Researcher: How does a small helical protein grip a surface where greasy leucines sit among charged side chains and backbone groups that water solvates well? That is the problem at this site on an HMA domain-containing protein from candidate-phyla bacteria.

The target sequence, possibly one domain of the protein, is: MKIQWTIDKMKCDGCVETIAQALLLVDGLSDVTVDLNSKSVAFTADHQAAVDAARQALQAAGFPARG

The starting minibinder, 88 residues long, is: SRKQRTIIREARASIEIVEEASRNEEAKRFMLRKLREVIRMVDKDRREVIRLLKEVVIAASENRKYFSRESLSALLRALLEALNIAKS

Predicted starting complex, target first:
Amino acid sequence: MKIQWTIDKMKCDGCVETIAQALLLVDGLSDVTVDLNSKSVAFTADHQAAVDAARQALQAAGFPARG
Amino acid sequence: SRKQRTIIREARASIEIVEEASRNEEAKRFMLRKLREVIRMVDKDRREVIRLLKEVVIAASENRKYFSRESLSALLRALLEALNIAKS
Repeated sequence: MKIQWTIDKMKCDGCVETIAQALLLVDGLSDVTVDLNSKSVAFTADHQAAVDAARQALQAAGFPARG
Repeated sequence: SRKQRTIIREARASIEIVEEASRNEEAKRFMLRKLREVIRMVDKDRREVIRLLKEVVIAASENRKYFSRESLSALLRALLEALNIAKS
């Protein structure tokens, strides 16, 4: 499953590292990219539970995803 | 393989940063042990490499006050690149 979300609060390089850390610690995600210019995250998820965990991890980190 | 070489390069860069930057000897020893194990396991067990890299990311984050901002950023970039490649 390929996912792409917008992170409205992604405003600086420090945000990028925090967002990347949150996503890369989630089981079942691969090919994780974070793009500051478009304020987007993208990844491949093995299953829906991994997508749900990714959304929760971003929410907990203070970077709620839209999409 | 190219993925393995990249993981080794990032793990070695991380070792250098931890050796120079960490002022907490217990956390330093823990992270170095795990990073050396990443290098040992890179061609043997991808799941174990992922687990080891996650442990180092968590340890670095929990011990951030013992790094300069620049060293911590460089360390996290190296670890997260290695982790992303290992999971790809």

Modeller: Structures and outcomes here are computed rather than measured, and each change in binding reflects how a structure prediction model rates that variant's interface.

At the start, the binder's third helix places Lys54 against target Leu25 and Asp27, Val57 against Gln21 and Leu25, and Ser61 at Gln21. From its fourth helix, Ser73 and Arg77 reach target Glu17, while Leu80, Leu83, Asn84 and Lys87 gather around target Leu24 and the following loop. This design is our first template, meaning the best so far, on which each edit is made.

Researcher: What does changing binder Leu80 to Val do?

Modeller: It is predicted to impair binding. Leu80 rests against target Gln21 and Leu24, and valine may be too short to do the same. This design has no reliably modelled pose, so that remains an inference.

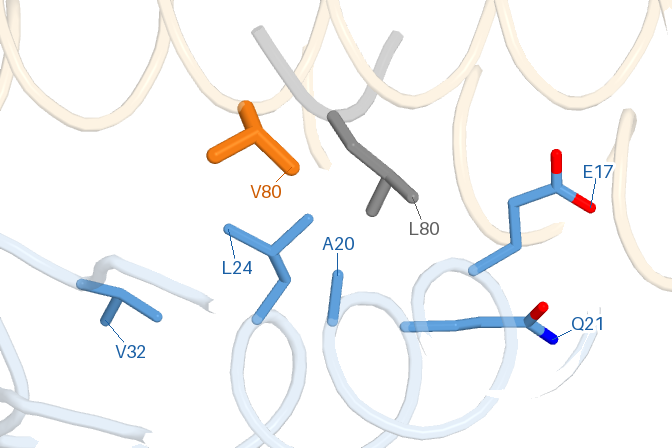
Binder Leu80 to Val, with the old side chain gray, the new one orange and target residues, including Gln21 and Leu24, blue. Throughout, dashed lines are the polar contacts of just the one model drawn; the description keeps to bonds found in a majority of the models.

Researcher: And Leu80 to Phe?

Modeller: That comes out behind in the prediction too, again with an uncertain placement. Both replacements are hydrophobic, one smaller and one larger, which suggests that the surface at target Gln21 and Leu24 selects for shape. Leucine stays.

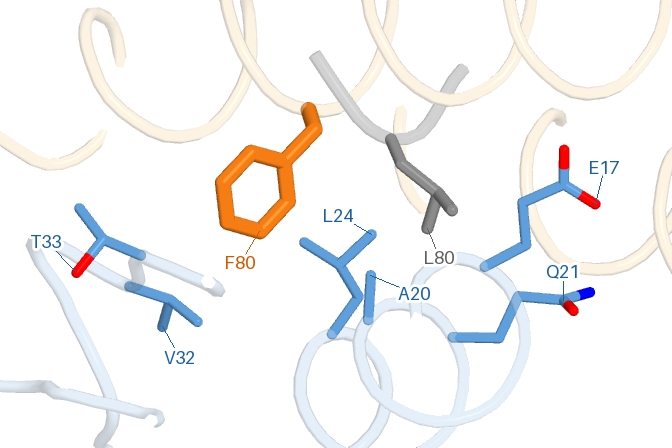
Binder Leu80 to Phe, near target Ala20, Gln21, Leu24 and Val32.

Researcher: What about Ser61 to Asp, on the third helix?

Modeller: It is expected to enhance affinity greatly, and Asp61 enters the template. Serine hydrogen-bonds to target Gln21, whereas aspartate only grazes it in this design. A carboxylate can accept a hydrogen bond from a glutamine amide, but the modelled contacts do not explain the gain.

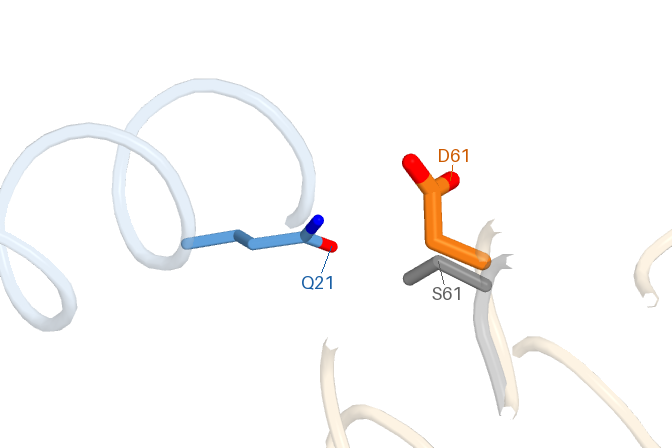
Binder Ser61 to Asp, beside target Gln21.

Researcher: How does Val57 to Ala fare, one turn along that helix?

Modeller: It is predicted to destabilize the complex severely. Valine covers target Gln21 and Leu25, and with alanine the binder cannot be placed with confidence. Trimming the branched side chain probably removes packing that seats this helix on the target.

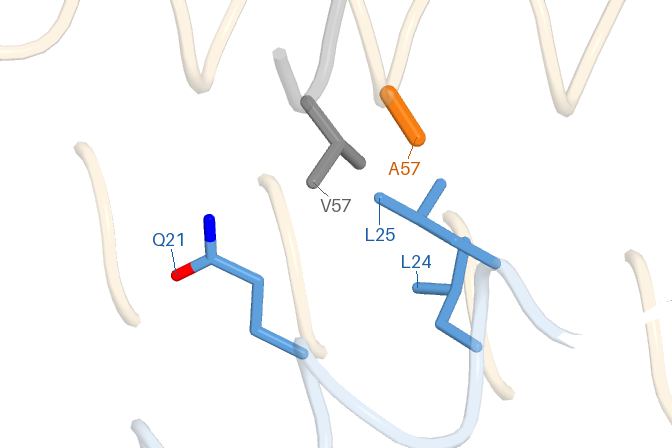
Binder Val57 to Ala, facing target Gln21, Leu24 and Leu25.

Researcher: At the binder's C-terminus, what comes of Ser88 to Arg?

Modeller: Predicted binding is essentially unchanged, so serine stays. It only brushes target Asp31, while arginine forms a salt bridge there. An ion pair at a chain end may barely repay the cost of shedding water and losing mobility.

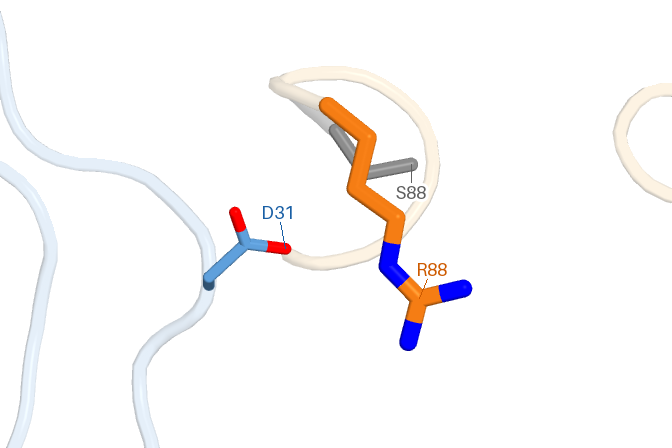
Binder Ser88 to Arg, beside target Asp31.

Researcher: What if the edit is Asp61 to Asn?

Modeller: The design comes out level in the prediction, and the template keeps aspartate. Asparagine turns a glancing contact with target Gln21 into a hydrogen bond. Since the neutral amide does about as well, negative charge is unlikely to be the whole advantage over serine.

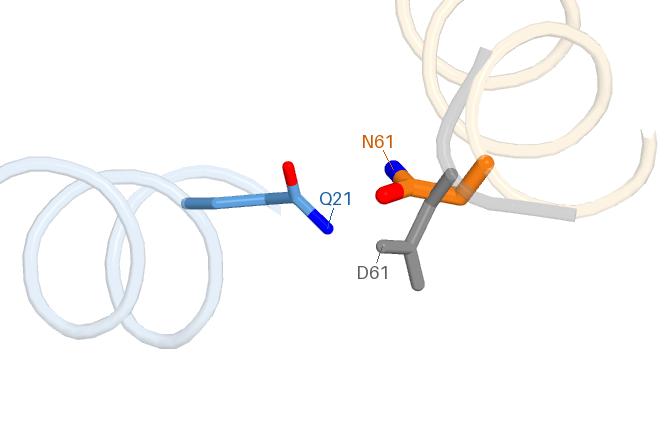
Binder Asp61 to Asn, beside target Gln21.

Researcher: On the fourth helix, what does Lys87 to Leu do?

Modeller: It is expected to reduce affinity. Lysine's ammonium group donates hydrogen bonds to the backbone of target Leu24, Val26 and Leu29, where a helix gives way to a loop. Leucine's side chain has no donor and merely skims target Leu24, Leu29 and Ser30.

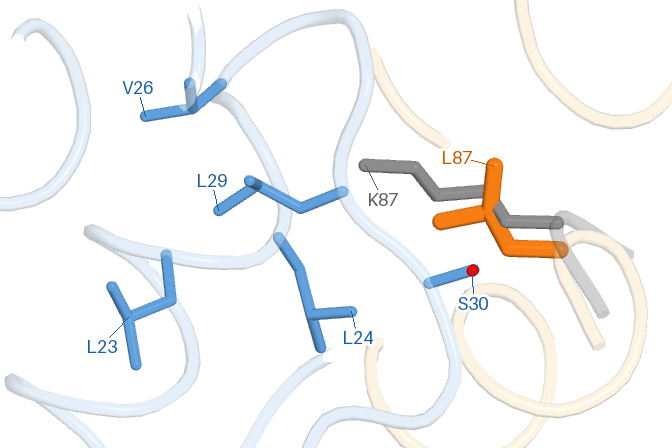
Binder Lys87 to Leu, near target Leu24, Val26, Leu29 and Ser30.

Researcher: How does Leu80 to Phe behave now that the template carries Asp61?

Modeller: It comes out far behind in the prediction. Leucine here nestles against target Ala20, Gln21 and Leu24, while the phenylalanine design has no dependable pose. The rigid ring seems a poor fit with either serine or aspartate at binder position 61.

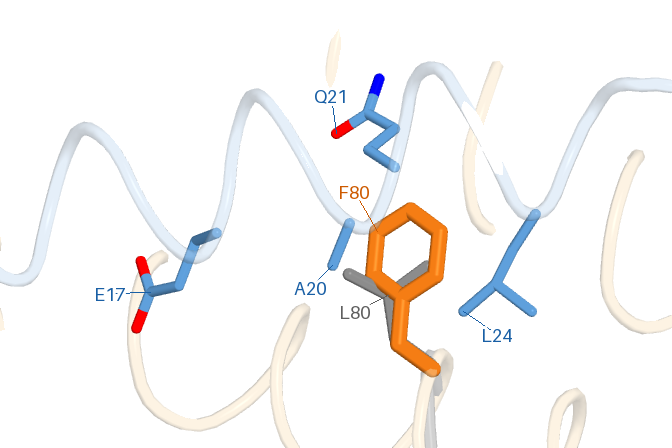
Binder Leu80 to Phe, laid onto the earlier design's pose, with target Glu17, Ala20, Gln21 and Leu24.

Researcher: What follows from Asn84 to Ile?

Modeller: The edit is predicted to impair binding sharply. Both side chains lie against target Leu24, but only asparagine hydrogen-bonds to the backbone of target Val32. The bond from binder Ser73 to target Glu17 also disappears. Packing alone apparently cannot replace the amide's hold on the backbone.

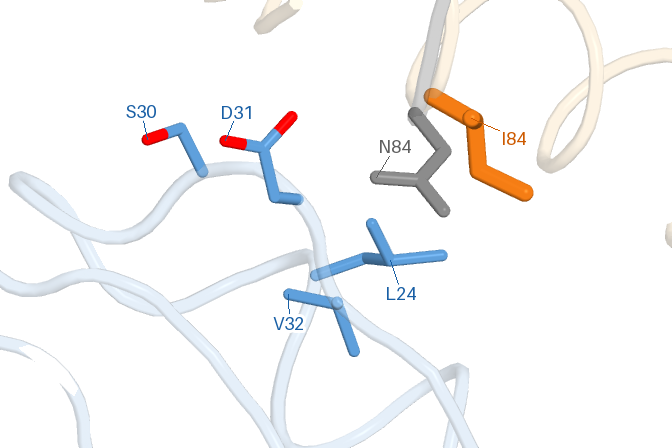
Binder Asn84 to Ile, near target Leu24, Ser30, Asp31 and Val32.

Researcher: And Lys87 to Met?

Modeller: That is expected to hurt badly. Methionine is long and unbranched like lysine, and it does pack against target Leu24, but the hydrogen bonds to the target backbone are gone. This points to lysine's charged tip as the important part.

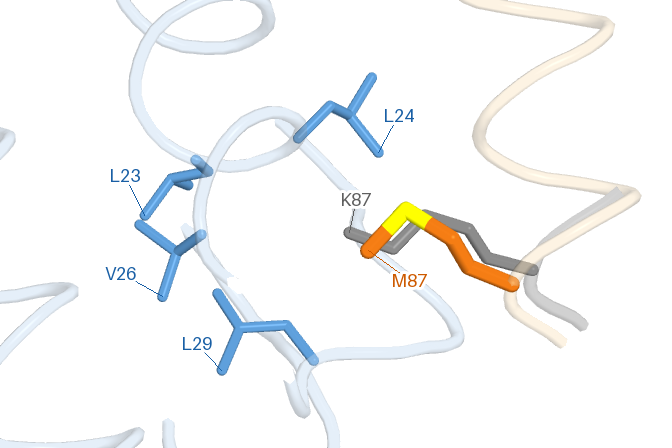
Binder Lys87 to Met, near target Leu23, Leu24, Val26 and Leu29.

Researcher: What about Lys87 to Ile?

Modeller: It is predicted to destabilize the complex greatly. Isoleucine leans on target Ser30 and makes none of lysine's backbone bonds. Carbonyl oxygens at a helix end lack their usual helical partners, so a hydrocarbon probably makes them a poor neighbour.

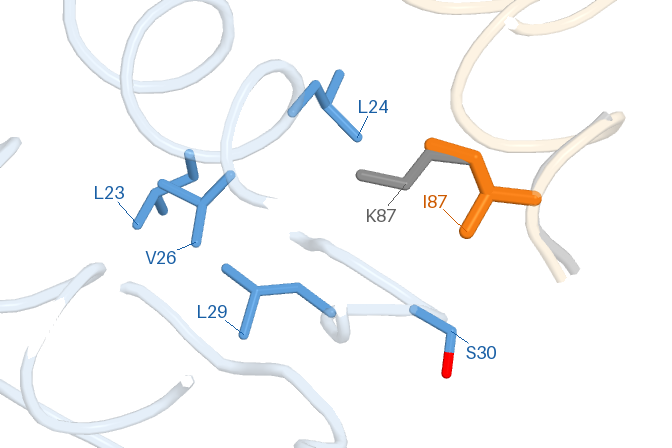
Binder Lys87 to Ile, with target Leu24, Val26, Leu29 and Ser30.

Researcher: And a small residue there, Lys87 to Ala?

Modeller: Alanine also comes out far behind in the prediction, hardly reaching target Leu29 and Ser30. It is unlikely to crowd anything, so the missing backbone bonds are the simplest explanation shared by all these replacements. The contacts do not say why leucine costs less.

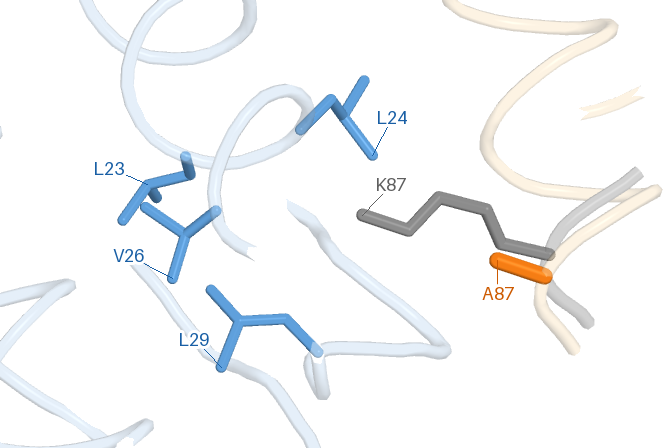
Binder Lys87 to Ala, with target Leu23, Leu24, Val26 and Leu29.

Researcher: What does the swap of Leu83 to Ile give?

Modeller: It is expected to reduce affinity substantially. Either isomer sits against target Leu24, so the contacts leave this unexplained. Isoleucine branches closer to the backbone, which might alter the fit or suit the binder's fourth helix less well.

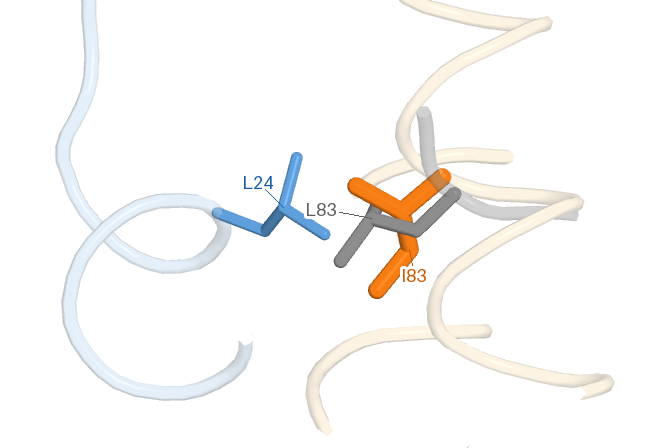
Binder Leu83 to Ile, beside target Leu24.

Researcher: How about Asn84 to Trp?

Modeller: That is predicted to impair binding severely, and no trustworthy arrangement of the complex emerges. Asparagine fits against target Leu24 while bonding to the Val32 backbone. A bulky indole probably cannot reproduce that geometry, even though it carries a hydrogen-bond donor.

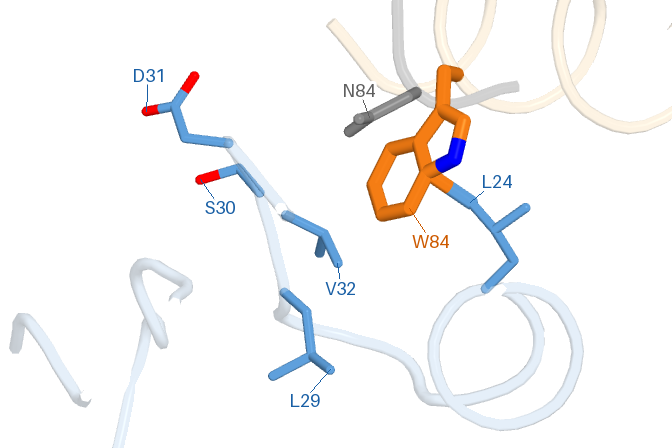
Binder Asn84 to Trp, near target Leu24 and Leu29 through Val32.

Researcher: Earlier in the fourth helix, what does Leu76 to Lys do?

Modeller: It is predicted to improve binding, so Lys76 joins Asp61 in the template. Leucine scarcely meets target Gln21, whereas lysine hydrogen-bonds to it and lies along target Glu17. A long chain with a positive tip plausibly suits this polar, acidic patch. The gain comes despite the loss of binder Ser73's hydrogen bond to Glu17.

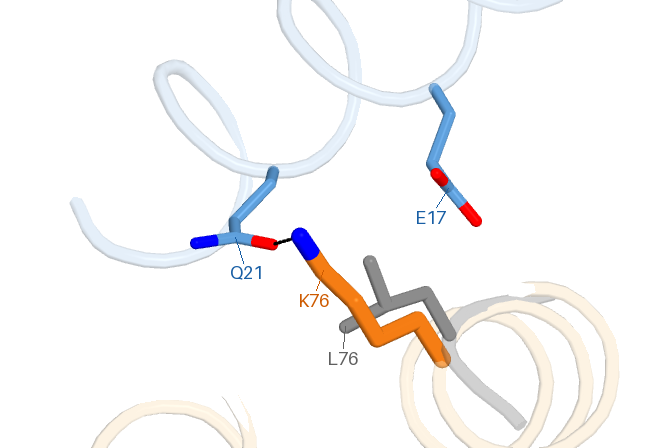
Binder Leu76 to Lys, facing target Glu17 and Gln21.

Researcher: Next door, what is the effect of Arg77 to Glu?

Modeller: Expected affinity holds about steady, and arginine is retained. Although Arg77 forms a salt bridge with target Glu17 in the starting design, it makes only marginal contact in this template, as does glutamate. That may be why reversing the charge matters so little.

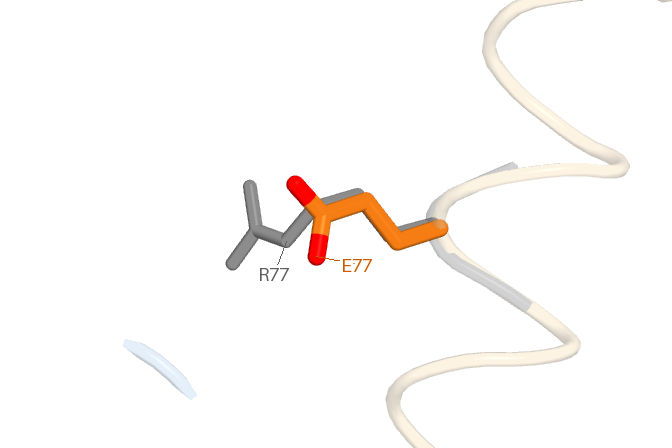
Binder Arg77 to Glu, with no target residue close enough to draw.

Researcher: And Arg5 to Glu, on the binder's first helix?

Modeller: It comes out about even in the prediction and is not carried forward. Neither residue keeps a steady contact with the target, consistent with a position outside the interface.

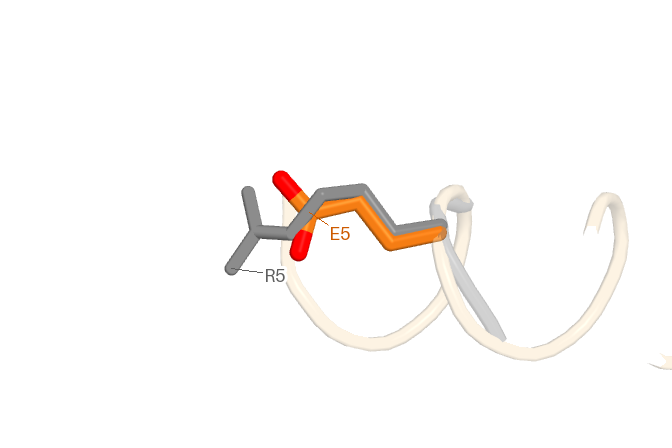
Binder Arg5 to Glu, with no target residue near enough to show.

Researcher: What happens with Asp61 to Tyr?

Modeller: It is expected to hurt a great deal. In the current template, aspartate hydrogen-bonds to target Gln21, while the tyrosine design has no well-defined placement. The large ring may not fit where the compact aspartate and asparagine do.

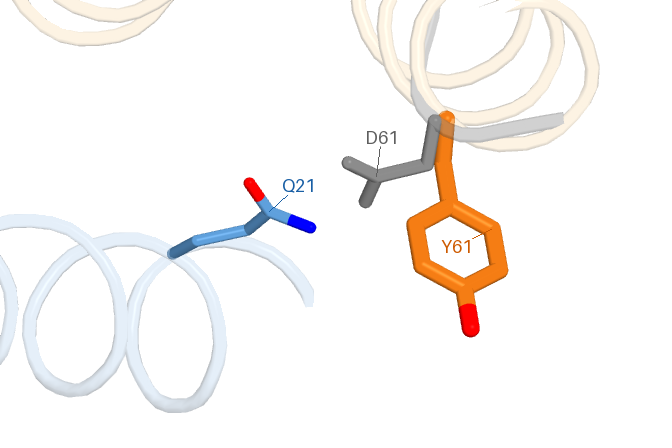
Binder Asp61 to Tyr, laid onto the earlier design's pose, beside target Gln21.

Researcher: And Arg77 to Lys?

Modeller: Predicted binding stays much the same, and the template is unchanged. Lysine, like arginine, only grazes target Glu17. Together with the glutamate result, this suggests that the position tolerates either charge.

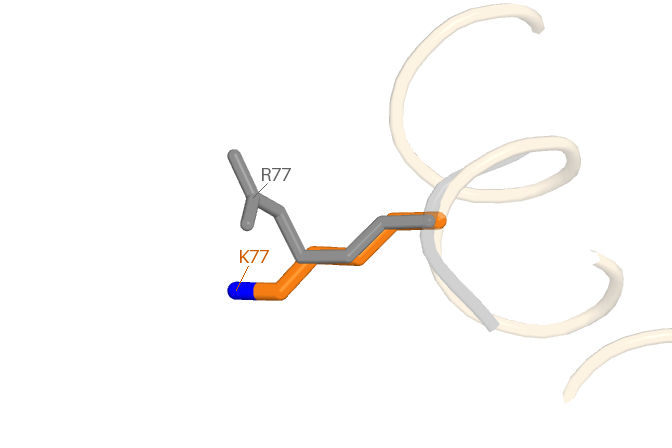
Binder Arg77 to Lys, with no target residue close enough to draw.

Researcher: Which design is best overall?

Modeller: The one combining Ser61 to Asp with Leu76 to Lys. It comes out far ahead of the start in the prediction, and its interface is modelled with confidence.

Its sequence is: SRKQRTIIREARASIEIVEEASRNEEAKRFMLRKLREVIRMVDKDRREVIRLLKEVVIAADENRKYFSRESLSALKRALLEALNIAKS

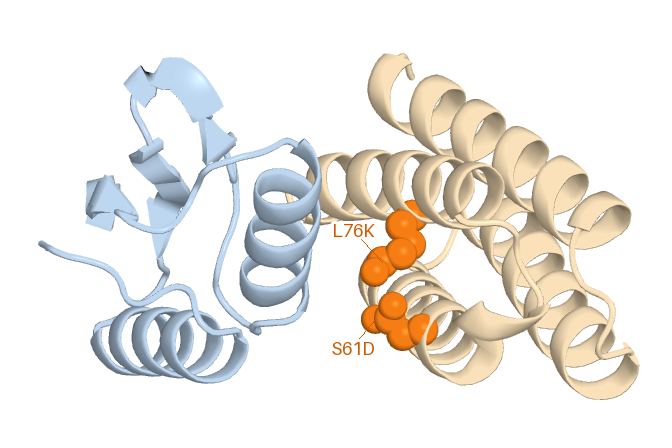
The whole final complex, with the target pale blue, the binder pale orange and the changed side chains, Asp61 and Lys76, as orange spheres.

Researcher: So what does this target want from a binder?

Modeller: The predictions favor closely fitted aliphatic packing, flanked by polar groups that reach specific partners. Binder Val57, Leu80 and Leu83 supply the packing over target Gln21 and Leu24. On one side, the target's backbone calls for hydrogen-bond donors: the amide of binder Asn84 for Val32, and the ammonium group of binder Lys87 for Leu24, Val26 and Leu29. On the other, target Gln21 is best served by aspartate or asparagine at binder position 61 and by lysine at 76, which also lies against target Glu17. Binder Lys54 engages target Leu25 and pairs with Asp27, though no edit tests its worth.

The predictions argue against shrinking binder Val57, changing the size or branching of the packing leucines, placing aromatic rings at 61, 80 or 84, and trading the backbone-binding residues for hydrophobic ones. Charge edits at binder positions 5, 77 and 88 make little computed difference, even when one adds a salt bridge, so the fitted packing and the hydrogen bonds to the target's backbone deserve priority.